Researcher: The target is a PaaI family thioesterase from Alphaproteobacteria, possibly just one domain, and the binder is a 76-residue miniprotein.

Target sequence: MTLTIEGLKADGWRELRSSGFTSAIGQVLFRTDRGGLEAGFIAPEGIGNDNAEGDMVHGGALMTFADIVLGFAASKAAQIAYCVTVQMNYQFAGSARIGQFVSCKAEVVRQTRSLVFMRGLIRVGDQDIGAVDALFKPIRSQ

Starting binder: NEDVAEPIDLPDDLTEDEIEALLDELEDKLASAKARYKEAKGDPKRQKRLKRAINRLKDQIGAVYFFTGYDPRKRR

Folding the sequences together gives this model.
Amino acid sequence: MTLTIEGLKADGWRELRSSGFTSAIGQVLFRTDRGGLEAGFIAPEGIGNDNAEGDMVHGGALMTFADIVLGFAASKAAQIAYCVTVQMNYQFAGSARIGQFVSCKAEVVRQTRSLVFMRGLIRVGDQDIGAVDALFKPIRSQ
Amino acid sequence: NEDVAEPIDLPDDLTEDEIEALLDELEDKLASAKARYKEAKGDPKRQKRLKRAINRLKDQIGAVYFFTGYDPRKRR
Repeated sequence: MTLTIEGLKADGWRELRSSGFTSAIGQVLFRTDRGGLEAGFIAPEGIGNDNAEGDMVHGGALMTFADIVLGFAASKAAQIAYCVTVQMNYQFAGSARIGQFVSCKAEVVRQTRSLVFMRGLIRVGDQDIGAVDALFKPIRSQ
Repeated sequence: NEDVAEPIDLPDDLTEDEIEALLDELEDKLASAKARYKEAKGDPKRQKRLKRAINRLKDQIGAVYFFTGYDPRKRR
């Protein structure tokens, strides 16, 4: 079972557009279904940690992915193009390897006027490898 | 109720024509809210509501461009 970006697009995933750091971990893709927004990426070469084989995804890259996904979903929920991360807690429960598809289904826990409370599970296949909660502040017009 | 901006629906699969129609609707609502804001001089409660609606409509227009990737140069 080998996933490619082309195969993911054929299965309804769309590229998350990026003009900056959001591409640092590779190409993030997303789709929305009846359960909300899901995002994922195929872990590319170059984001490995310093393990002996060099094939385990760095924890910082997983945290970056979580911030990208939950922030994008928070912006969609708020209907505001930009928001900033106020807080993120990431519990590392497992690992990912280069070449695997790392995914997250974003959940809006609560939206107030000034904040969006987000959570999600970081997954590889059927395994949960991380648990995240985060708080975002939409940047509103003035 | 016209002094309040309602949430919009932004599915992933909007066509270009649907995006343009949504932008037209939001831009019309924004222009109307700005006109009503000027007319509401002397009514601070209504002006406060309208200012919030104006800001929300501006944010919604920006969100449509951001999430759909629609090229603003195609607008007339």

Where do they meet?

Modeller: The site spans the target's helical Phe72, Ser75 and Lys76, a strand bearing Phe30 to Thr32, and loops carrying Arg14, Arg17, Gln79 to Ala81 and Arg140 to Gln142. The binder presents an early loop and its second helix. All structures and effects on binding here are computational judgements of a predicted interface, not measurements.

Researcher: Each step modifies the baseline, the best design so far. We begin with binder Val4 to Glu, Ile19 to Val and Lys51 to Arg. Only Lys51 reaches the target, grazing Gln142.

Modeller: Affinity is expected to stay about the same, so the baseline stands. None of the new residues makes a steady contact, which probably explains the indifference.

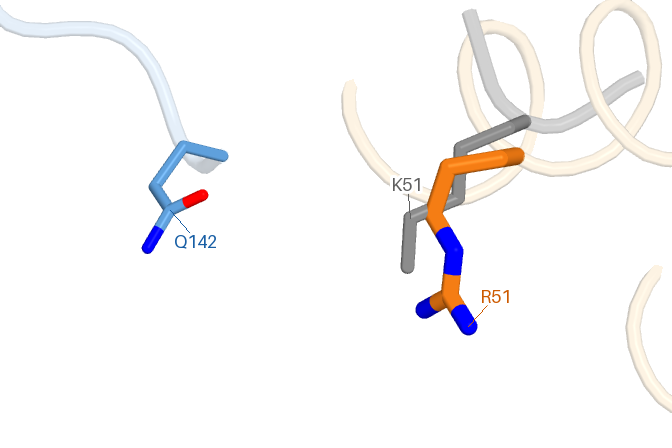
Binder Lys51 to Arg beside target Gln142, with the old side chain gray, the new one orange and target residues blue. Dashes in these pictures mark polar contacts in a single prediction; the text goes by what most predictions agree on, which may be fewer bonds.

Researcher: What about Glu39 to Lys, off the interface, with Phe66 to Tyr? Phe66 rests on target Phe72 and Ala81, its backbone hydrogen-bonding to Arg17.

Modeller: No real change is predicted, and neither is kept. Tyr66 repeats those contacts and Lys39 makes none, so the added hydroxyl seems tolerated but unused.

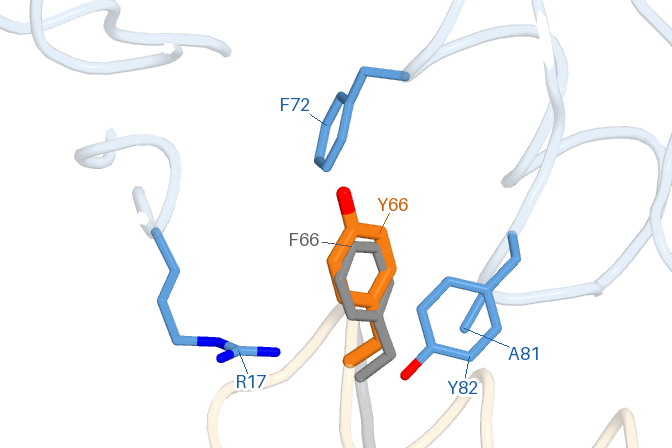
Binder Phe66 to Tyr with target Arg17, Phe72 and Ala81.

Researcher: Next, Asp12 to Tyr and Phe67 to Ser. In the loop, Asp12 hydrogen-bonds to target Arg14 and Thr32 and forms a salt bridge with Lys76. On the second helix, Phe67 lies against target Phe72, Ser75 and Lys76.

Modeller: That pair is expected to reduce affinity sharply, and no reliable placement emerges. Losing either the polar network or the buried ring could be responsible.

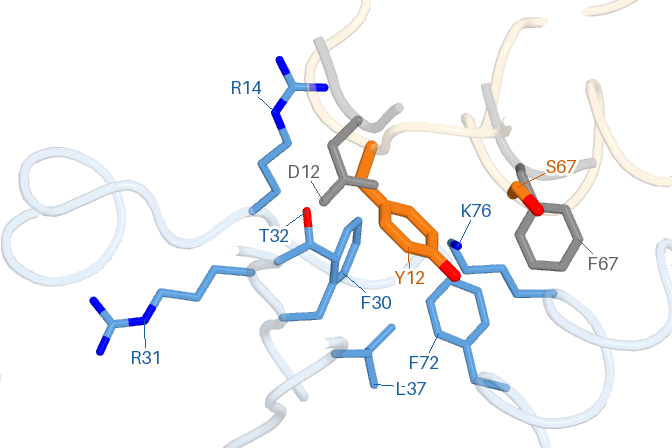
Binder Asp12 to Tyr and Phe67 to Ser near target Phe30, Thr32, Phe72 and Lys76.

Researcher: And Asp12 to His, with Ala63 to Met? Ala63, on the second helix, touches only target Gln79.

Modeller: Together they are expected to enhance affinity, and they enter the baseline. His12 gives up the salt bridge but lies along target Phe30, Arg31 and Thr32, hydrogen-bonding to Gly12, Arg14 and Thr32. Met63 reaches target Ser75, Lys76, Gln79 and Ile80. Both plausibly cover more surface, and the credit can't be divided.

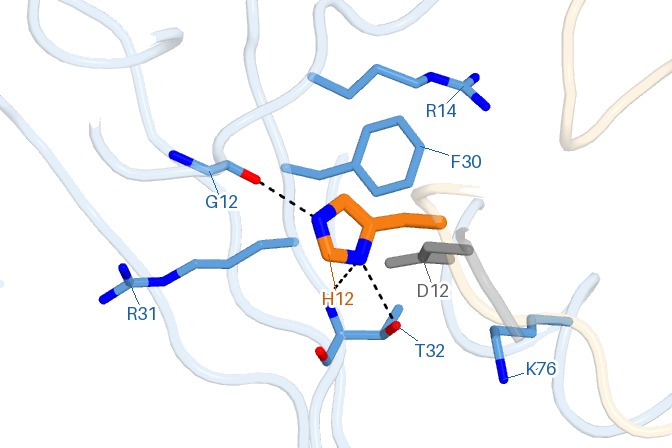
Binder Asp12 to His with target Gly12, Arg14, Phe30, Arg31 and Thr32.

Researcher: Now Asn55 to Arg, Gln60 to Asn and Phe66 to Tyr, all on the second helix. Asn55 contacts target Ser141 and Gln142, Gln60 hydrogen-bonds to Gln79, and Phe66 now touches Ser75 besides Phe72 and Ala81.

Modeller: Predicted affinity falls steeply. Tyr66 keeps its packing, but the shorter Asn60 no longer holds target Gln79, and Arg55 sits against the like-charged target Arg140. Those two are the likelier causes.

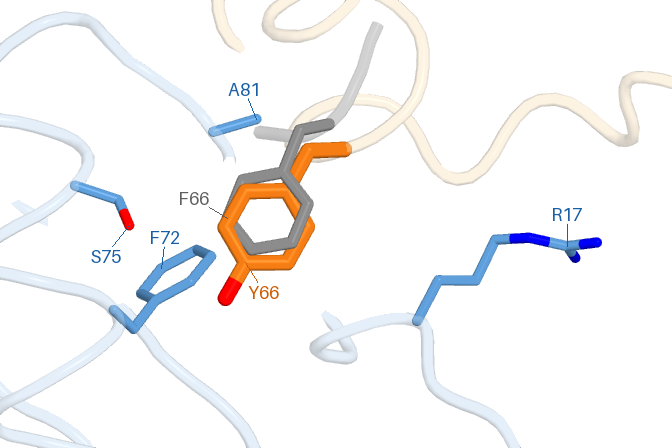
Binder Phe66 to Tyr among target Phe72, Ser75 and Ala81.

Researcher: Suppose those same Gln60 and Phe66 contacts are changed by Gln60 to Gly and Phe66 to Trp?

Modeller: A large reduction in affinity is expected. Gly60 hardly reaches target Gln79, and Trp66 keeps Phe72 and Ala81 but not Ser75. The missing hydrogen bond may matter, as may glycine's tendency to loosen helices.

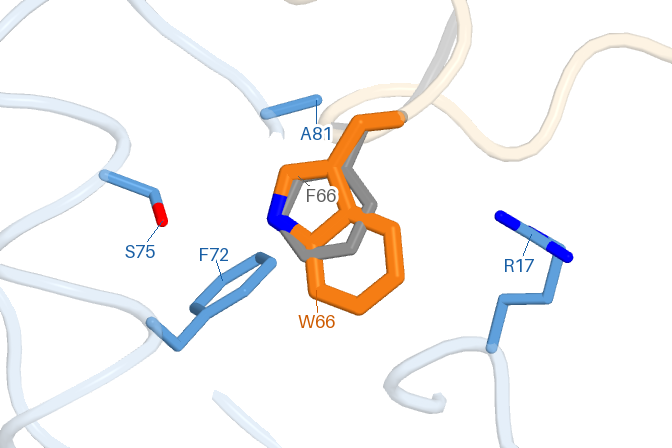
Binder Phe66 to Trp near target Phe72, Ser75 and Ala81.

Researcher: What of Gln60 to Leu and Phe66 to Val at the same two spots?

Modeller: These are also expected to reduce affinity greatly. Leu60 touches target Gln79 but cannot hydrogen-bond through its side chain, while Val66 retains Phe72 and Ala81. Losing that bond is a common thread, though never tested alone.

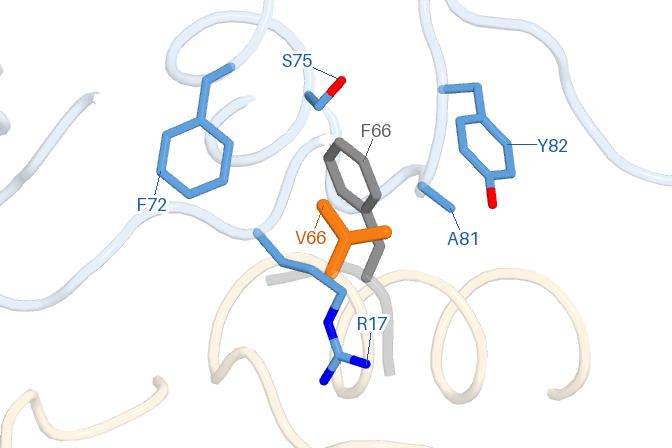
Binder Phe66 to Val near target Phe72, Ser75 and Ala81.

Researcher: Then Leu10 to Phe, Gly62 to Gln and Phe66 to Tyr. Loop residue Leu10 brushes target Lys76, and helical Gly62 brushes Ala81, which Phe66 also contacts.

Modeller: The prediction is lower affinity, so the baseline holds. Phe10 meets target Gln79, Gln62 still only skims Ala81, and Tyr66 packs as before. Binder His12 loses a backbone bond to target Thr32, but the contacts offer no clear explanation.

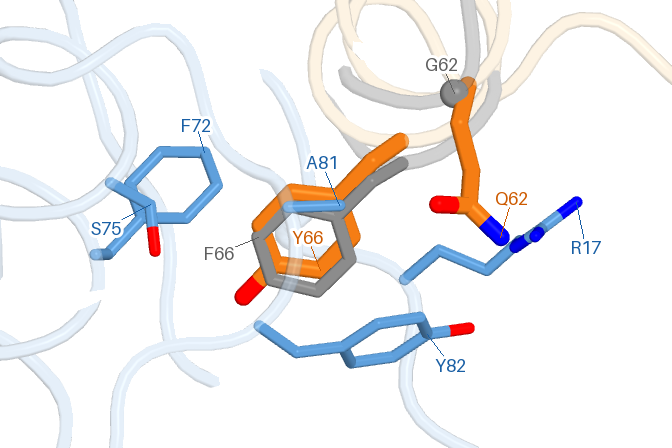
Binder Phe66 to Tyr and Gly62 to Gln near target Phe72, Ser75 and Ala81.

Researcher: How about Met63 to Phe, Phe67 to Ala and Thr68 to Asp? Met63 covers the patch around target Gln79, Phe67 contacts Phe30, Phe72 and Lys76, and the backbones of Phe67 and Thr68 bond to target Arg14.

Modeller: Expected affinity drops heavily, with no trustworthy pose. Alanine would leave a gap where the Phe67 ring sat, although the other substitutions may contribute.

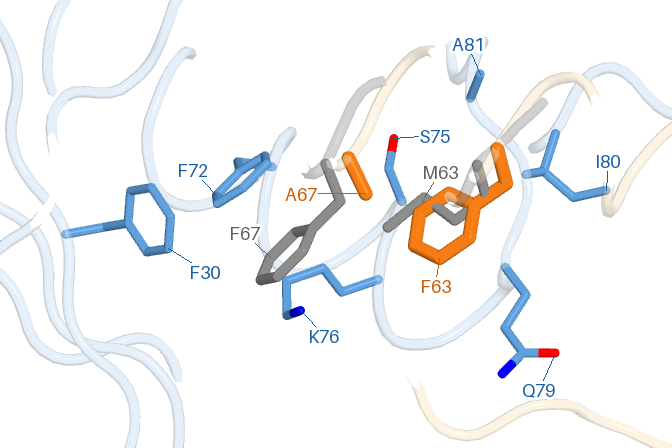
Binder Met63 to Phe and Phe67 to Ala with target Phe30, Phe72, Lys76 and Gln79.

Researcher: Take Lys58 to Gln, Phe66 to Tyr and Phe67 to Gln. Lys58 grazes target Ser141, and the two rings flank target Phe72.

Modeller: This is expected to reduce affinity severely, and the binder's position is uncertain. Since Tyr66 is tolerated earlier and Lys58 contributes little contact, I suspect the polar Gln67 against a greasy surface.

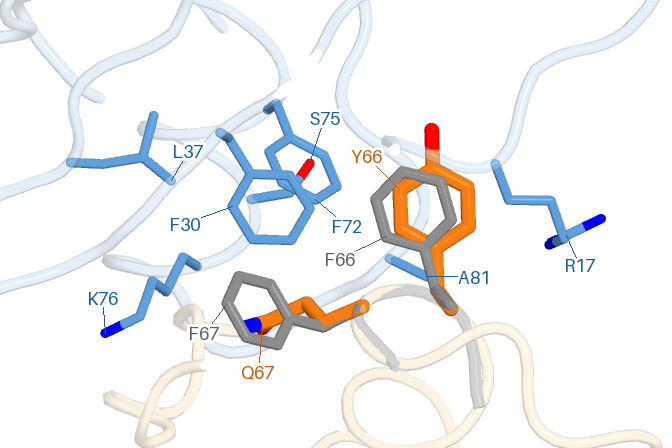
Binder Phe66 to Tyr and Phe67 to Gln, laid onto the earlier design's pose, near target Phe30, Phe72 and Ala81.

Researcher: In the loop, what about Pro7 to Gln and His12 to Leu? Pro7 just reaches target Gln79, and His12 makes its hydrogen bonds around Thr32.

Modeller: Much weaker binding is predicted. Gln7 contacts target Gln79, and Leu12 settles against Phe30, Thr32, Phe72 and Lys76 without any hydrogen bonds. Binder Met63 also loses target Ser75 and Lys76. Packing alone seems insufficient at position 12.

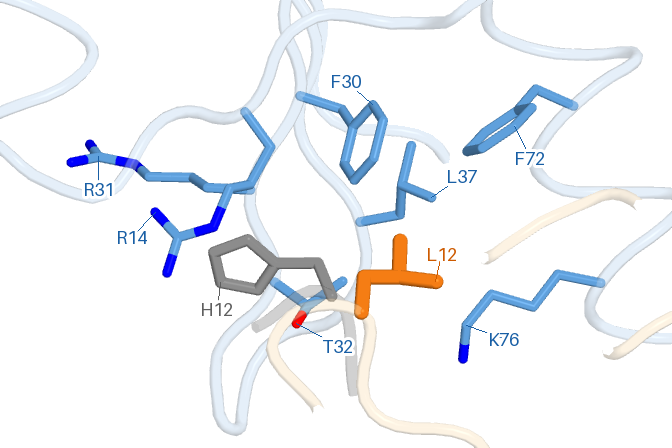
Binder His12 to Leu with target Phe30, Thr32, Phe72 and Lys76.

Researcher: Next are Ile19 to Val, Phe66 to Leu and Pro72 to Lys. Only Phe66 has steady contacts, with target Phe72, Ser75 and Ala81.

Modeller: The trio is expected to enhance affinity and becomes the baseline. Leu66 keeps target Phe72 and Ala81, so a ring appears unnecessary there. Binder Val19 and Lys72 make no steady contact, but binder Phe67 gains target Thr32, and the Gly69 backbone bonds to target Arg17. The helix end may seat better, though no single substitution is isolated.

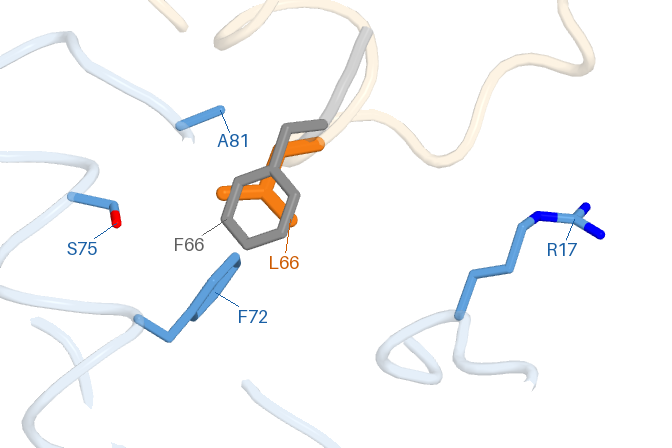
Binder Phe66 to Leu with target Arg17, Phe72 and Ala81.

Researcher: Consider Ile8 to Gln, Asp59 to Arg and Gln60 to Lys. The Ile8 backbone and Gln60 bond to target Gln79. Asp59, on the second helix, contacts target Ile80 and Arg140 and hydrogen-bonds to Ser141's side chain and backbone.

Modeller: A major loss of affinity is expected, without a dependable pose. Added positive charge near target Arg140 could repel it, and the hydrogen bonds at both helix positions are put at risk.

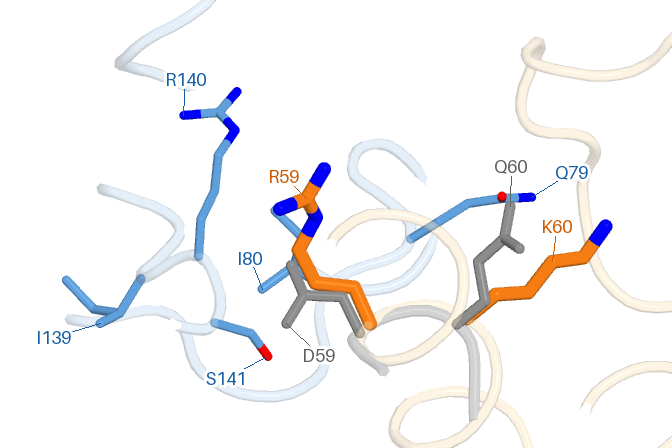
Binder Asp59 to Arg and Gln60 to Lys, laid onto the earlier design's pose, near target Gln79, Arg140 and Ser141.

Researcher: And Ile8 to Met, Asp59 to Asn and Met63 to Leu? Ile8 and Asp59 sit as just described, and Met63 lies on target Ser75, Lys76 and Gln79.

Modeller: Again predicted affinity plunges, and the arrangement is unresolved. Asparagine keeps aspartate's shape but not its charge, which may matter beside target Arg140. Branched Leu63 might also fit poorly.

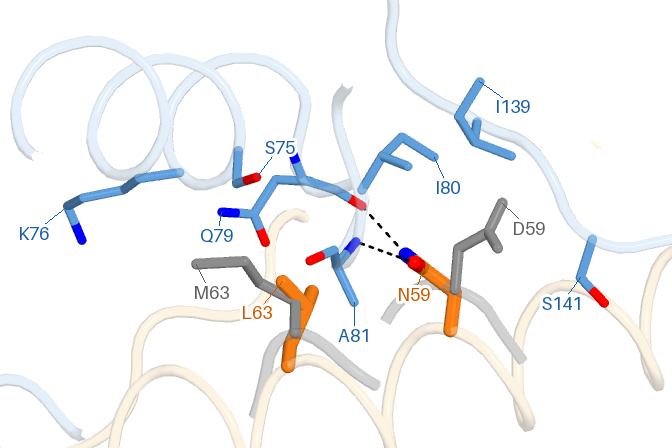
Binder Asp59 to Asn and Met63 to Leu near target Lys76, Gln79, Ile80 and Ser141.

Researcher: What about Pro7 to His with Met63 to Gln? Both old residues touch target Gln79, the proline only lightly.

Modeller: They are expected to reduce affinity considerably, leaving no credible pose. Glutamine is about methionine's length but polar, so it may pack less well, though His7 can't be excluded.

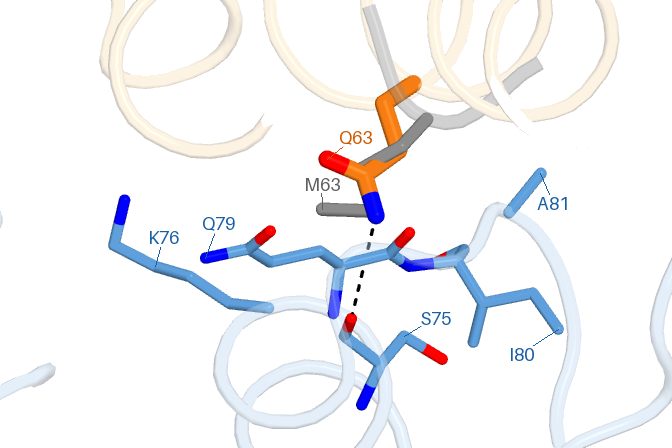
Binder Met63 to Gln with target Ser75, Lys76, Gln79 and Ile80.

Researcher: Now Pro7 to Asp, Lys51 to Arg and Met63 to Tyr. Pro7 and Met63 have those same contacts, and Lys51 skims target Gln142.

Modeller: Higher affinity is predicted, and all three join the baseline. Tyr63 covers target Ser75, Lys76 and Gln79 and recovers Ile80, which Met63 no longer reaches. Asp7 lies against target Gln79, while Arg51 has no steady partner. Fuller packing around Gln79 is the likely benefit, from either Tyr63 or Asp7.

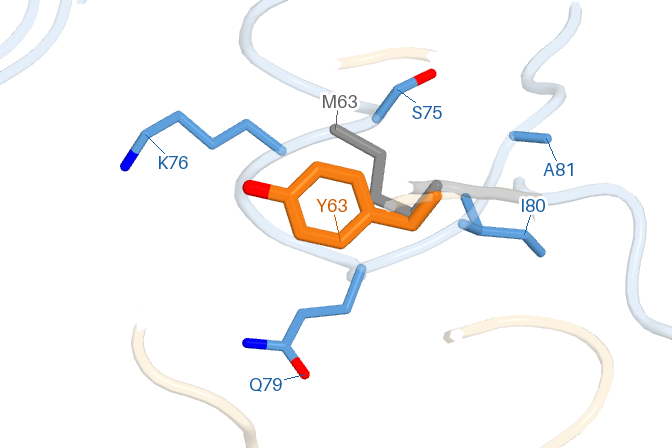
Binder Met63 to Tyr with target Ser75, Lys76, Gln79 and Ile80.

Researcher: What happens with Asp59 to Asn and Phe67 to Leu? Asp59 still bonds to target Ser141, and Phe67 contacts Phe30, Thr32 and Lys76.

Modeller: Affinity is expected to fall drastically, with no convincing placement, so neither is kept. Even these conservative substitutions remove a charge and a ring, and either loss could account for it.

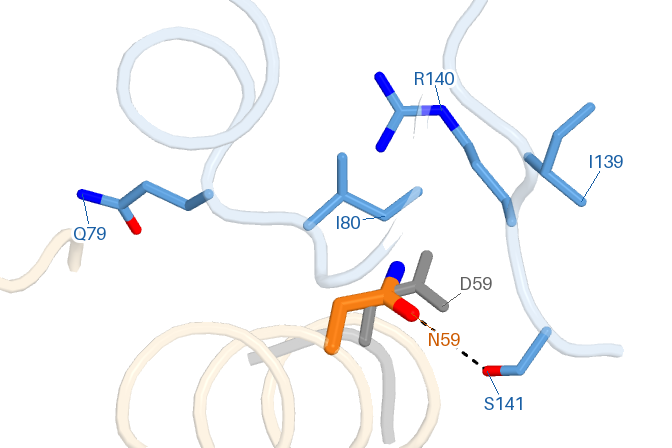
Binder Asp59 to Asn near target Ile80, Arg140 and Ser141.

Researcher: Which design comes out best overall?

Modeller: The one carrying Asp7, His12, Val19, Arg51, Tyr63, Leu66 and Lys72. It is expected to bind far better than the start, and its interface is predicted with confidence.

Final binder: NEDVAEDIDLPHDLTEDEVEALLDELEDKLASAKARYKEAKGDPKRQKRLRRAINRLKDQIGYVYLFTGYDKRKRR

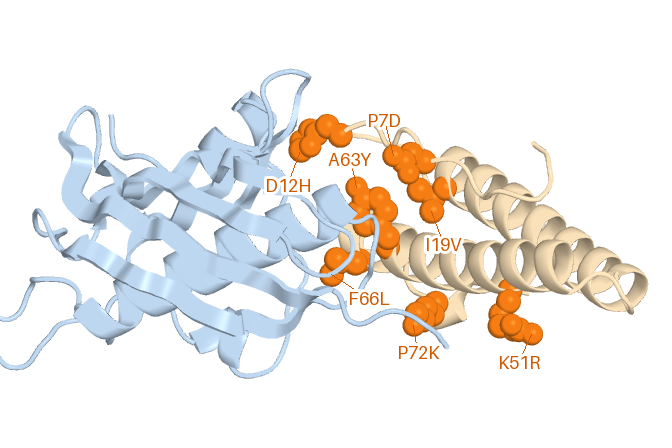
The whole final complex, with the target pale blue, the binder pale orange and side chains that differ from the start as orange spheres.

Researcher: So what does this target want?

Modeller: The predictions favor a binder loop residue that both packs and hydrogen-bonds, as His12 does at target Thr32. On the second helix they favor acidic Asp59 beside target Arg140 and Ser141, Gln60 bonding to target Gln79, and aromatic Phe67 against target Phe30 and Lys76. Position 63 suits methionine or tyrosine spread across target Ser75, Lys76, Gln79 and Ile80, while position 66 accepts leucine, phenylalanine or tyrosine against target Phe72 and Ala81.

They disfavor leucine at binder position 12, positive charge facing target Arg140, and replacing binder Asp59, Gln60 or Phe67. Every variant altering one of those three fares far worse, but each also carries other substitutions, so the individual blame remains an inference.